The target, a DUF3052 family protein from Actinomycetes, has this sequence: MVAFHREYARLAGEAAGLVEDLADHAALWIAWPRRAAGHVSDITENGLREVFLPLGVVDVKVAALGEDWSGLKFVRRKENRTENRKENRTENQKEKRRS

The starting design, an 82-residue minibinder, has this one: SNYSYSDEFMGRFILSAFRDYAKGEISAEDALEVAVAVAEYFGGRLARIVLRLYNELKSRGNLSDKEIIRIMYDRILSLLNQ

Computed backbone of the complex, before any changes:
Amino acid sequence: MVAFHREYARLAGEAAGLVEDLADHAALWIAWPRRAAGHVSDITENGLREVFLPLGVVDVKVAALGEDWSGLKFVRRKENRTENRKENRTENQKEKRRS
Amino acid sequence: SNYSYSDEFMGRFILSAFRDYAKGEISAEDALEVAVAVAEYFGGRLARIVLRLYNELKSRGNLSDKEIIRIMYDRILSLLNQ
């Protein structure tokens, strides 16, 4: 899952819906304008954490997403997944698939 | 080009992410993960071509992520320049 945002207020209003739609083991990438490219935005890396961490996801890495975008990758916290055990269901070798 | 504005944006975004991989700013695995995610997000004609190409290349079972990125880069660039 990927979402592009330029404004903090709109991001904050949409964040709960994005997390609700996120499959248990899927990655959520948030892309925002890259400051190193000279873009202006009220979204910051810490601003994204303030919005998303309370929703039951955690940030796992930051990366450049081209010359114009920064990306922060979120995954669902292990305790908020459908299973009690700490299993990675992404590319899981078990017999069931979730699509 | 023969593609919508959103197809062109998506295609240019994927090409730029693959260039970031070449510069060492993102891993091959993450670049491909992002390419697939953005194609699924936009869902246009070019996006469907990108997703089919990715799935075909992965199904061969003998290509590294680096090789998949190279093939996808060349194909997307060619399609955008039609």

The site spans several target strands, bearing Val2, Phe4, Trp29, Trp69, Lys61 and Lys73, and a loop running from Leu65 to Glu67. The binder's first helix lies against Phe4, Trp69 and that loop, while its second covers Val2, Trp29 and the lysines. All structures and outcomes here are computed predictions, untested by experiment. Each mutant is compared with the parent sequence, the best design so far.

The first replacement is aspartate 20 to asparagine, in the first helix, where the aspartate hydrogen-bonds to the backbone of target Gly66. Introduce it and the result is a large improvement in predicted binding. Asn20 keeps that bond and adds one to the backbone of target Ala64, while binder Ala17 gains a backbone bond with target Leu65. A neutral amide, able to donate hydrogen bonds, probably suits this backbone better than a carboxylate. This mutant becomes the parent sequence.

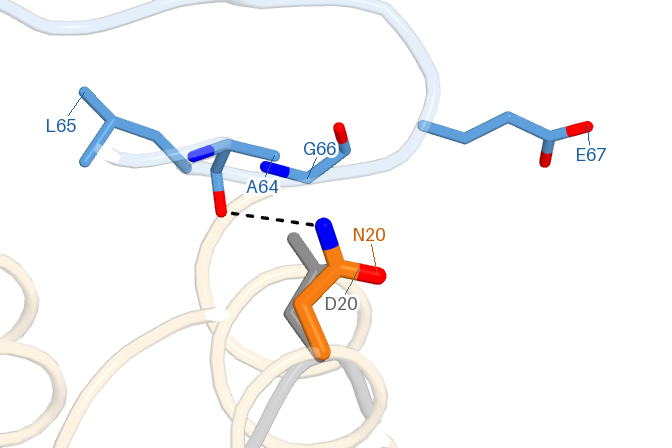
Aspartate 20 (gray) to asparagine (orange), with target Ala64, Leu65, Gly66 and Glu67 in blue. These views use one predicted model apiece and draw its polar contacts as dashes; the text follows the consensus of the predictions, so the two can differ.

Alanine 37 to glycine removes a second-helix methyl group resting on target Met1 and Val2. Under this replacement, predicted affinity hardly moves, and the parent sequence stands. Gly37 only grazes those residues, so the methyl seems to contribute little.

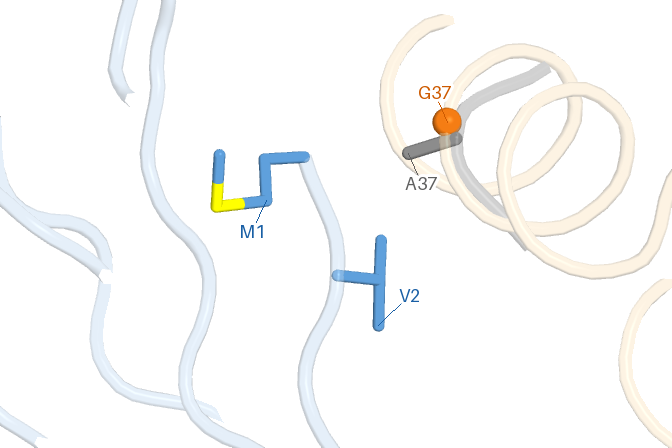
Alanine 37 to glycine, beside target Met1 and Val2.

Glutamate 33 to glycine removes a second-helix side chain that hydrogen-bonds to target Trp29 and forms a salt bridge with Lys73. This mutant is predicted to bind worse and is dropped. Gly33 makes no lasting contact; the lost polar bonds are a likely cause, though glycine may also loosen the helix.

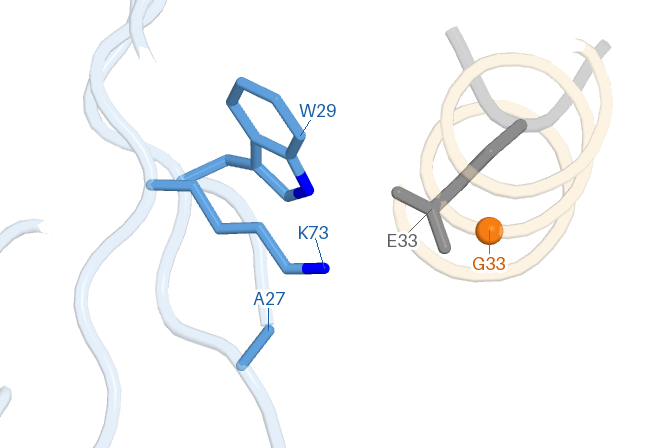
Glutamate 33 to glycine, beside target Trp29 and Lys73.

Alanine 17 to leucine comes with glutamate 25 to lysine. The alanine bonds through its backbone to target Leu65, and the glutamate, in the binder's loop, pairs with target Arg34. Computed affinity improves over the parent sequence, and both replacements are carried forward. Leu17 packs against Leu65, whereas Lys25 puts a like charge near Arg34. The added hydrophobic contact plausibly outweighs the repulsion, but neither replacement is tested alone.

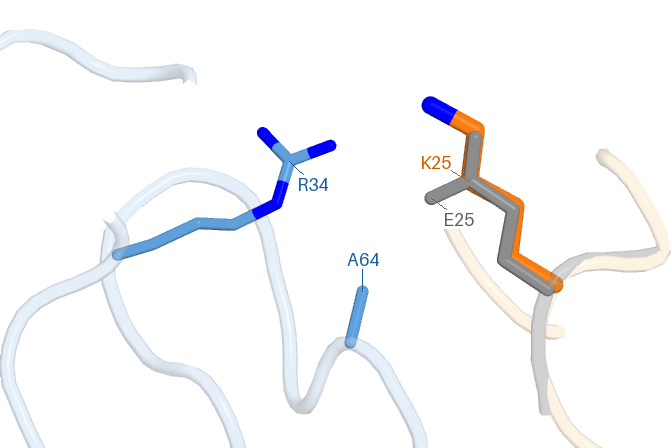
Glutamate 25 to lysine, beside target Arg34 and Ala64.

Valine 38 to alanine shortens a second-helix side chain that touches target Val2 and Phe4. If we introduce it, we see tighter predicted binding, and it joins the parent sequence. Ala38 merely brushes Val2, so the contacts do not explain the gain; perhaps a smaller residue lets the helix settle more comfortably.

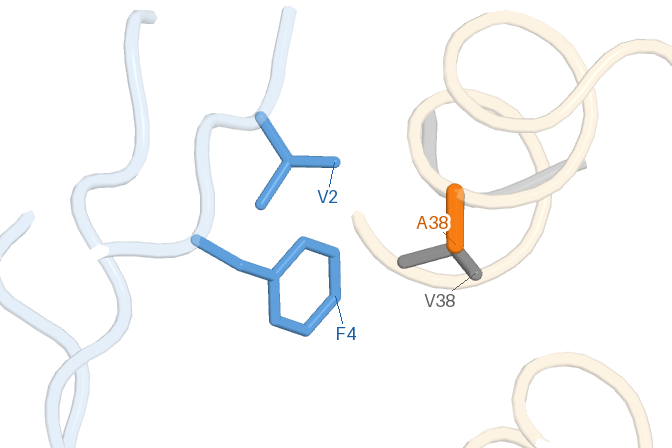
Valine 38 to alanine, beside target Val2 and Phe4.

Serine 16 to histidine is combined with valine 34 to methionine. The first-helix serine hydrogen-bonds to the backbone and side chain of target Glu67; the second-helix valine sits against target Trp29 and Leu65. The prediction is a far worse binder, which is set aside. His16 leans on target Gly66 instead, Met34 also reaches target Val2, and the binder shifts, breaking its Asn20 bond to Gly66 and its Arg19 salt bridge to Glu67. Lost hydrogen bonds, added bulk or both could be responsible.

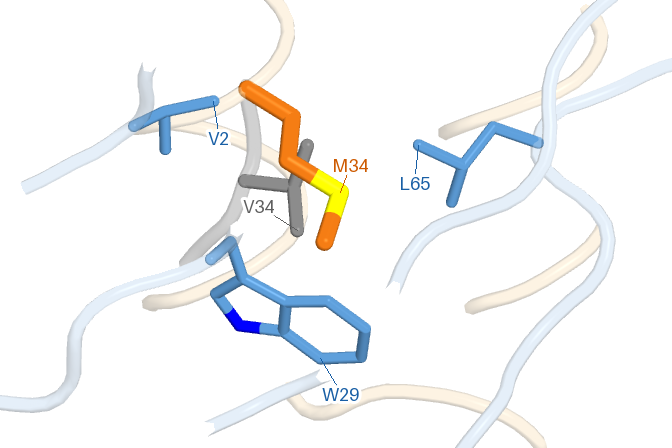
Valine 34 to methionine, beside target Val2, Trp29 and Leu65.

Valine 34 to leucine alters the same contact, together with tyrosine 41 to phenylalanine, where the second-helix tyrosine covers target Val2 and Phe4. Introduce the pair and predicted binding declines sharply, so neither is kept. Leu34 adds a contact with Val2, Phe41 loses one, and binder Ser16 gives up its bond to the side chain of target Glu67. Both mutants that enlarge position 34 fare badly, which suggests crowding without isolating it.

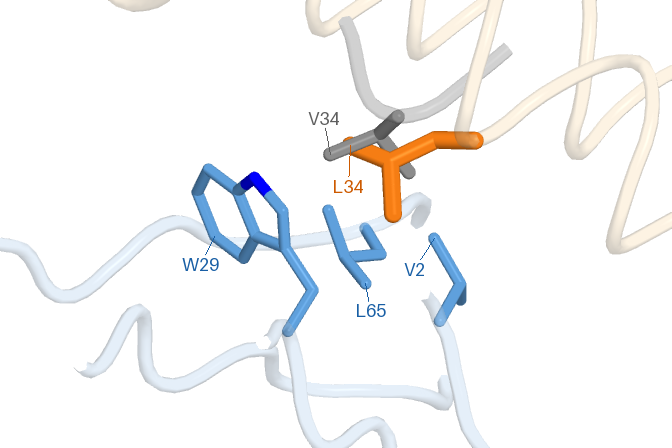
Valine 34 to leucine, beside target Val2, Trp29 and Leu65.

Isoleucine 26 to valine trims a loop residue lying on target Ala63. Under this replacement, modelled affinity stays about level, and the parent sequence is retained. Val26 still reaches Ala63, so the extra carbon appears dispensable.

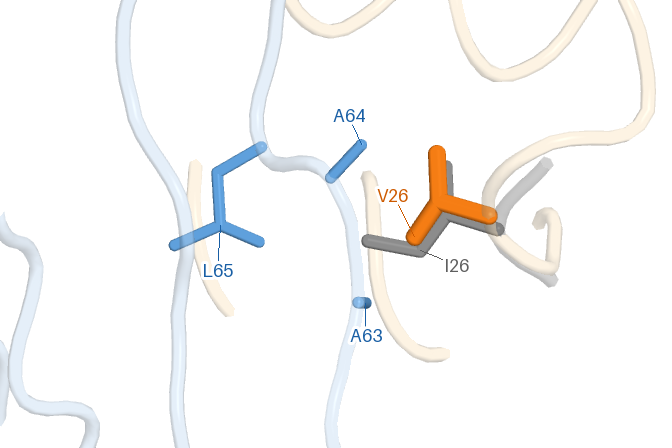
Isoleucine 26 to valine, beside target Ala63, Ala64 and Leu65.

Phenylalanine 9 to tryptophan accompanies asparagine 20 to threonine. The first-helix phenylalanine touches target Phe4 and Trp69, and the asparagine bonds to target Ala64 and Gly66. The mutant brings no clear predicted gain or loss and is not adopted. Trp9 keeps both aromatic partners. Thr20 retains the Gly66 bond and packs along the loop, while the backbone of binder Lys25 now bonds to Ala64, possibly compensating for the missing amide.

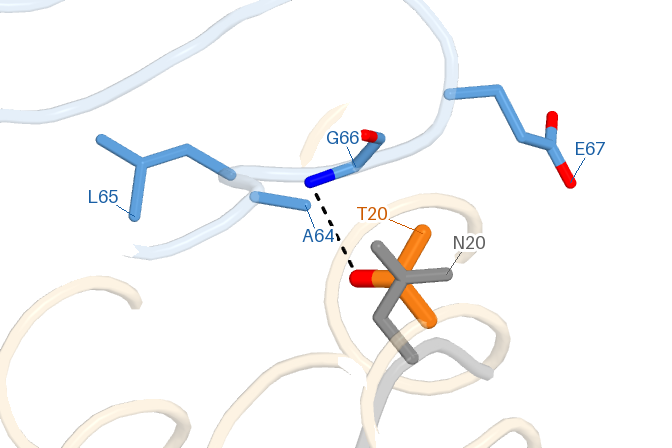
Asparagine 20 to threonine, beside target Ala64, Gly66 and Glu67.

Lysine 23 to leucine changes a first-helix residue that only skims target Glu67. Computed affinity is on par with the parent sequence, which stays. Leu23 finds no stable partner, as expected of a peripheral position, and the bonds from binder Ser16 and Arg19 to the Glu67 side chain disappear at little apparent cost.

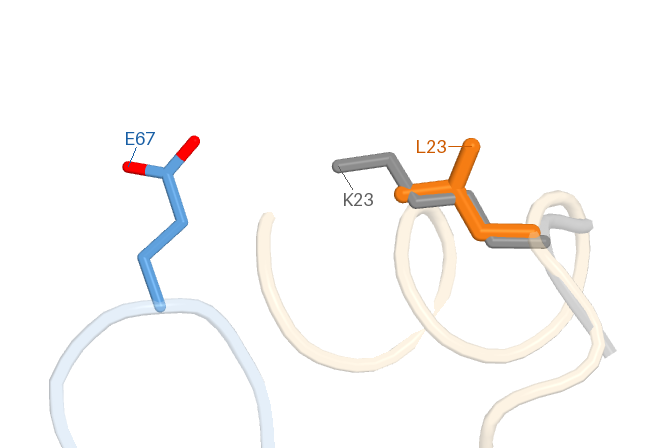
Lysine 23 to leucine, beside target Glu67.

Phenylalanine 13 to tryptophan is paired with asparagine 20 to leucine. The first-helix phenylalanine nestles among target Phe4, Leu65 and Trp69, while the asparagine holds the target backbone. If we introduce both, we see much looser predicted binding, and the mutant is discarded. It cannot be placed reliably on the target, so its contacts are unknown. Tryptophan may be too large, and a leucine side chain cannot hydrogen-bond; either could matter.

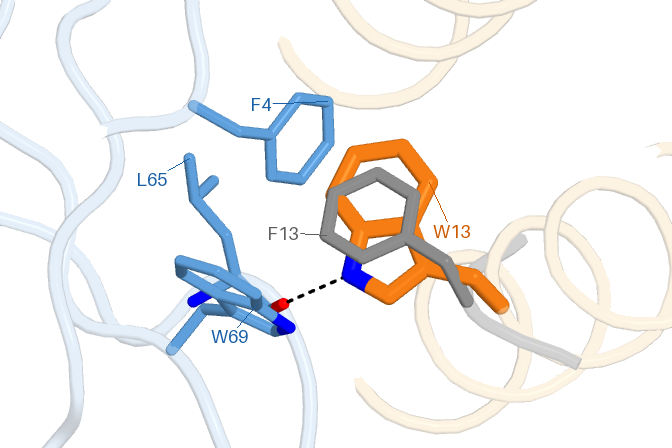
Phenylalanine 13 to tryptophan, beside target Phe4, Leu65 and Trp69.

Phenylalanine 9 to tyrosine adds a hydroxyl to the ring that meets target Phe4 and Trp69. The prediction is a roughly neutral change, leaving the parent sequence in place. Tyr9 exchanges that packing for a hydrogen bond to Trp69, apparently an even trade.

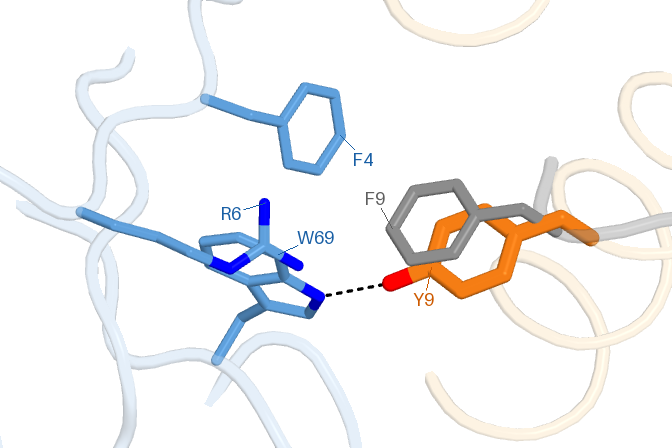
Phenylalanine 9 to tyrosine, beside target Phe4, Arg6 and Trp69.

Phenylalanine 13 to isoleucine removes the ring lying among target Phe4, Leu65 and Trp69. Introduce it and predicted binding declines, so phenylalanine stays. Ile13 touches both aromatic residues but misses Leu65, suggesting that it is too short to span the patch.

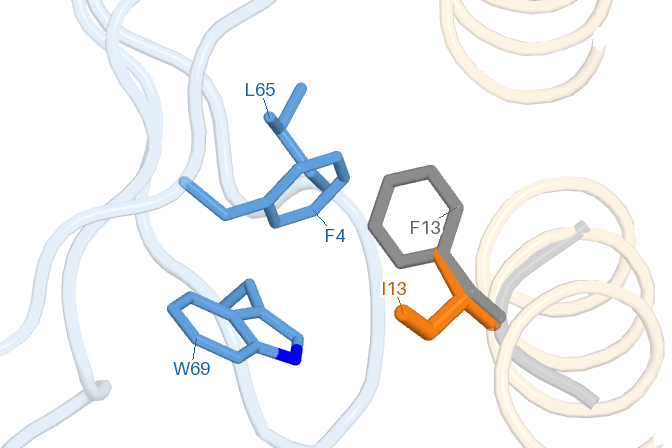
Phenylalanine 13 to isoleucine, beside target Phe4, Leu65 and Trp69.

Aspartate 30 to isoleucine and phenylalanine 42 to glutamine both alter the second helix. The aspartate touches target Trp29 and forms salt bridges with Lys61 and Lys73; the phenylalanine meets target Phe4. Under these replacements, predicted affinity scarcely moves, and neither is adopted. Ile30 keeps the packing without the salt bridges, and Gln42 makes no persistent contact. New contacts from binder Tyr5 to target Val2 and Phe4 may offset the losses.

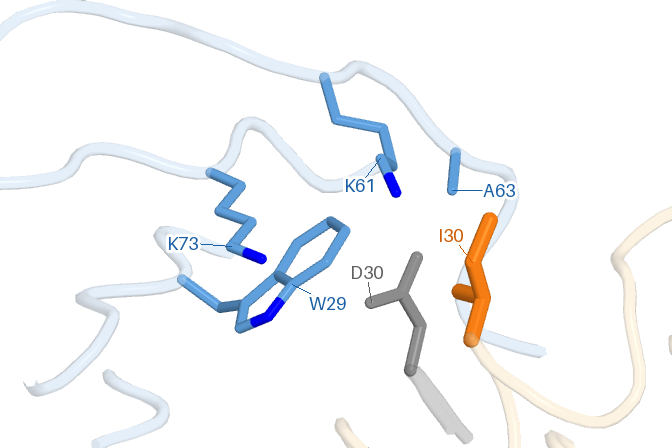
Aspartate 30 to isoleucine, beside target Trp29, Lys61 and Lys73.

Aspartate 30 to tryptophan replaces the same partner of the target lysines, and alanine 37 to methionine enlarges the residue over target Met1 and Val2. This mutant is predicted to bind far worse and is dropped. No dependable bound arrangement emerges. Since these positions tolerate isoleucine and glycine respectively, excess bulk at one or both is a reasonable guess.

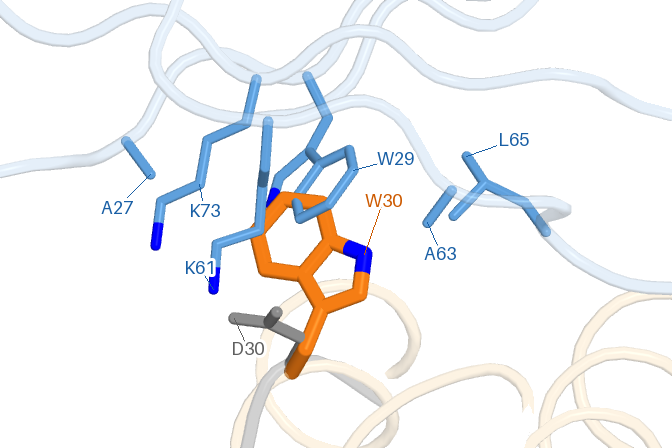
Aspartate 30 to tryptophan, overlaid on the parent sequence's pose, beside target Trp29, Lys61 and Lys73.

Alanine 38 to methionine lengthens a side chain in faint contact with target Val2. Computed affinity falls far below that of the parent sequence, which is kept. Met38 reaches target Val2 and Phe4, but binder Phe9 parts from target Trp69, and binder Tyr41 from Val2. The order of alanine, then valine, then methionine suggests that bulk here disturbs the surrounding fit.

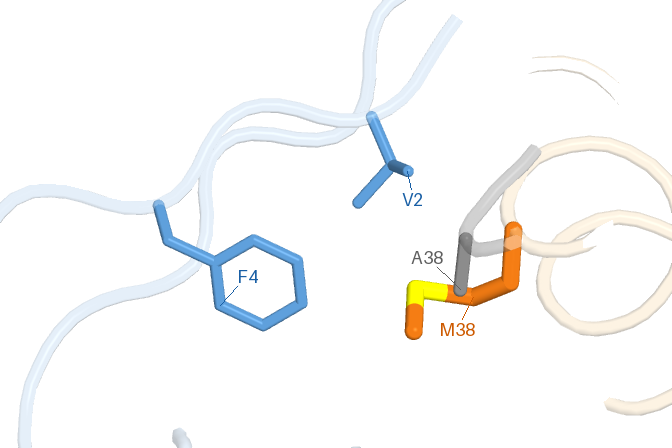
Alanine 38 to methionine, beside target Val2 and Phe4.

Leucine 17 to methionine changes a first-helix residue packed against target Leu65. If we introduce it, we see about steady predicted binding, and leucine is retained. Met17 touches the same partner, so either hydrophobic side chain seems adequate.

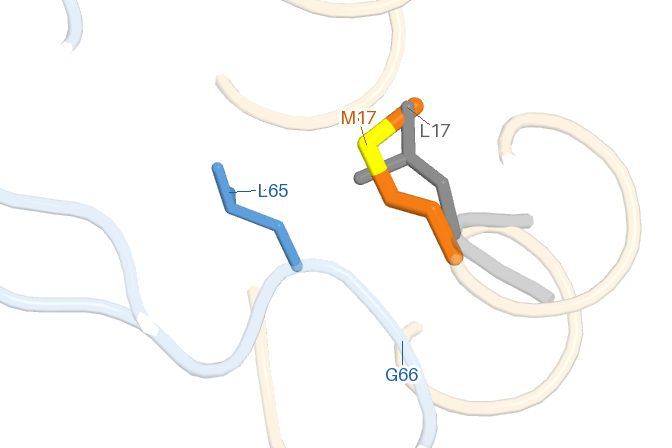
Leucine 17 to methionine, beside target Leu65 and Gly66.

The best design overall, predicted to bind far better than the start, carries Leu17, Asn20, Lys25 and Ala38: SNYSYSDEFMGRFILSLFRNYAKGKISAEDALEVAVAAAEYFGGRLARIVLRLYNELKSRGNLSDKEIIRIMYDRILSLLNQ

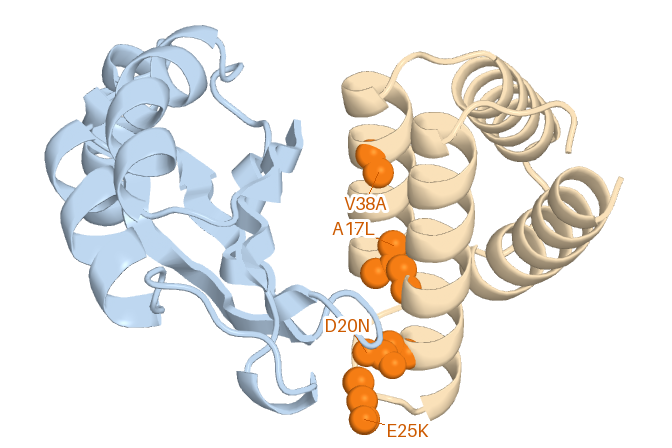
The final complex, with the target pale blue, the binder pale orange and the side chains that differ from the start as orange spheres.

Against this target, the predictions favor a binder that combines hydrophobic coverage with hydrogen bonds to the target backbone. On the first helix, that means phenylalanine at 13 to span target Phe4, Leu65 and Trp69, an aromatic residue at 9, and leucine or methionine at 17. Asparagine is preferred to aspartate at 20, facing target Ala64 and Gly66, with serine at 16 bonding to target Glu67. In the binder's loop, isoleucine or valine at 26 covers target Ala63.

On the second helix, the predictions favor glutamate at 33 for target Trp29 and Lys73, with compact neighbors: valine at 34, alanine or glycine at 37, and alanine at 38. They disfavor stripping the side chain from 33, putting isoleucine at 13 and, especially, enlarging 38. Larger residues at 16, 34 and 37, tryptophan at 13 or 30, and leucine at 20 also look risky, although that evidence comes only from paired replacements.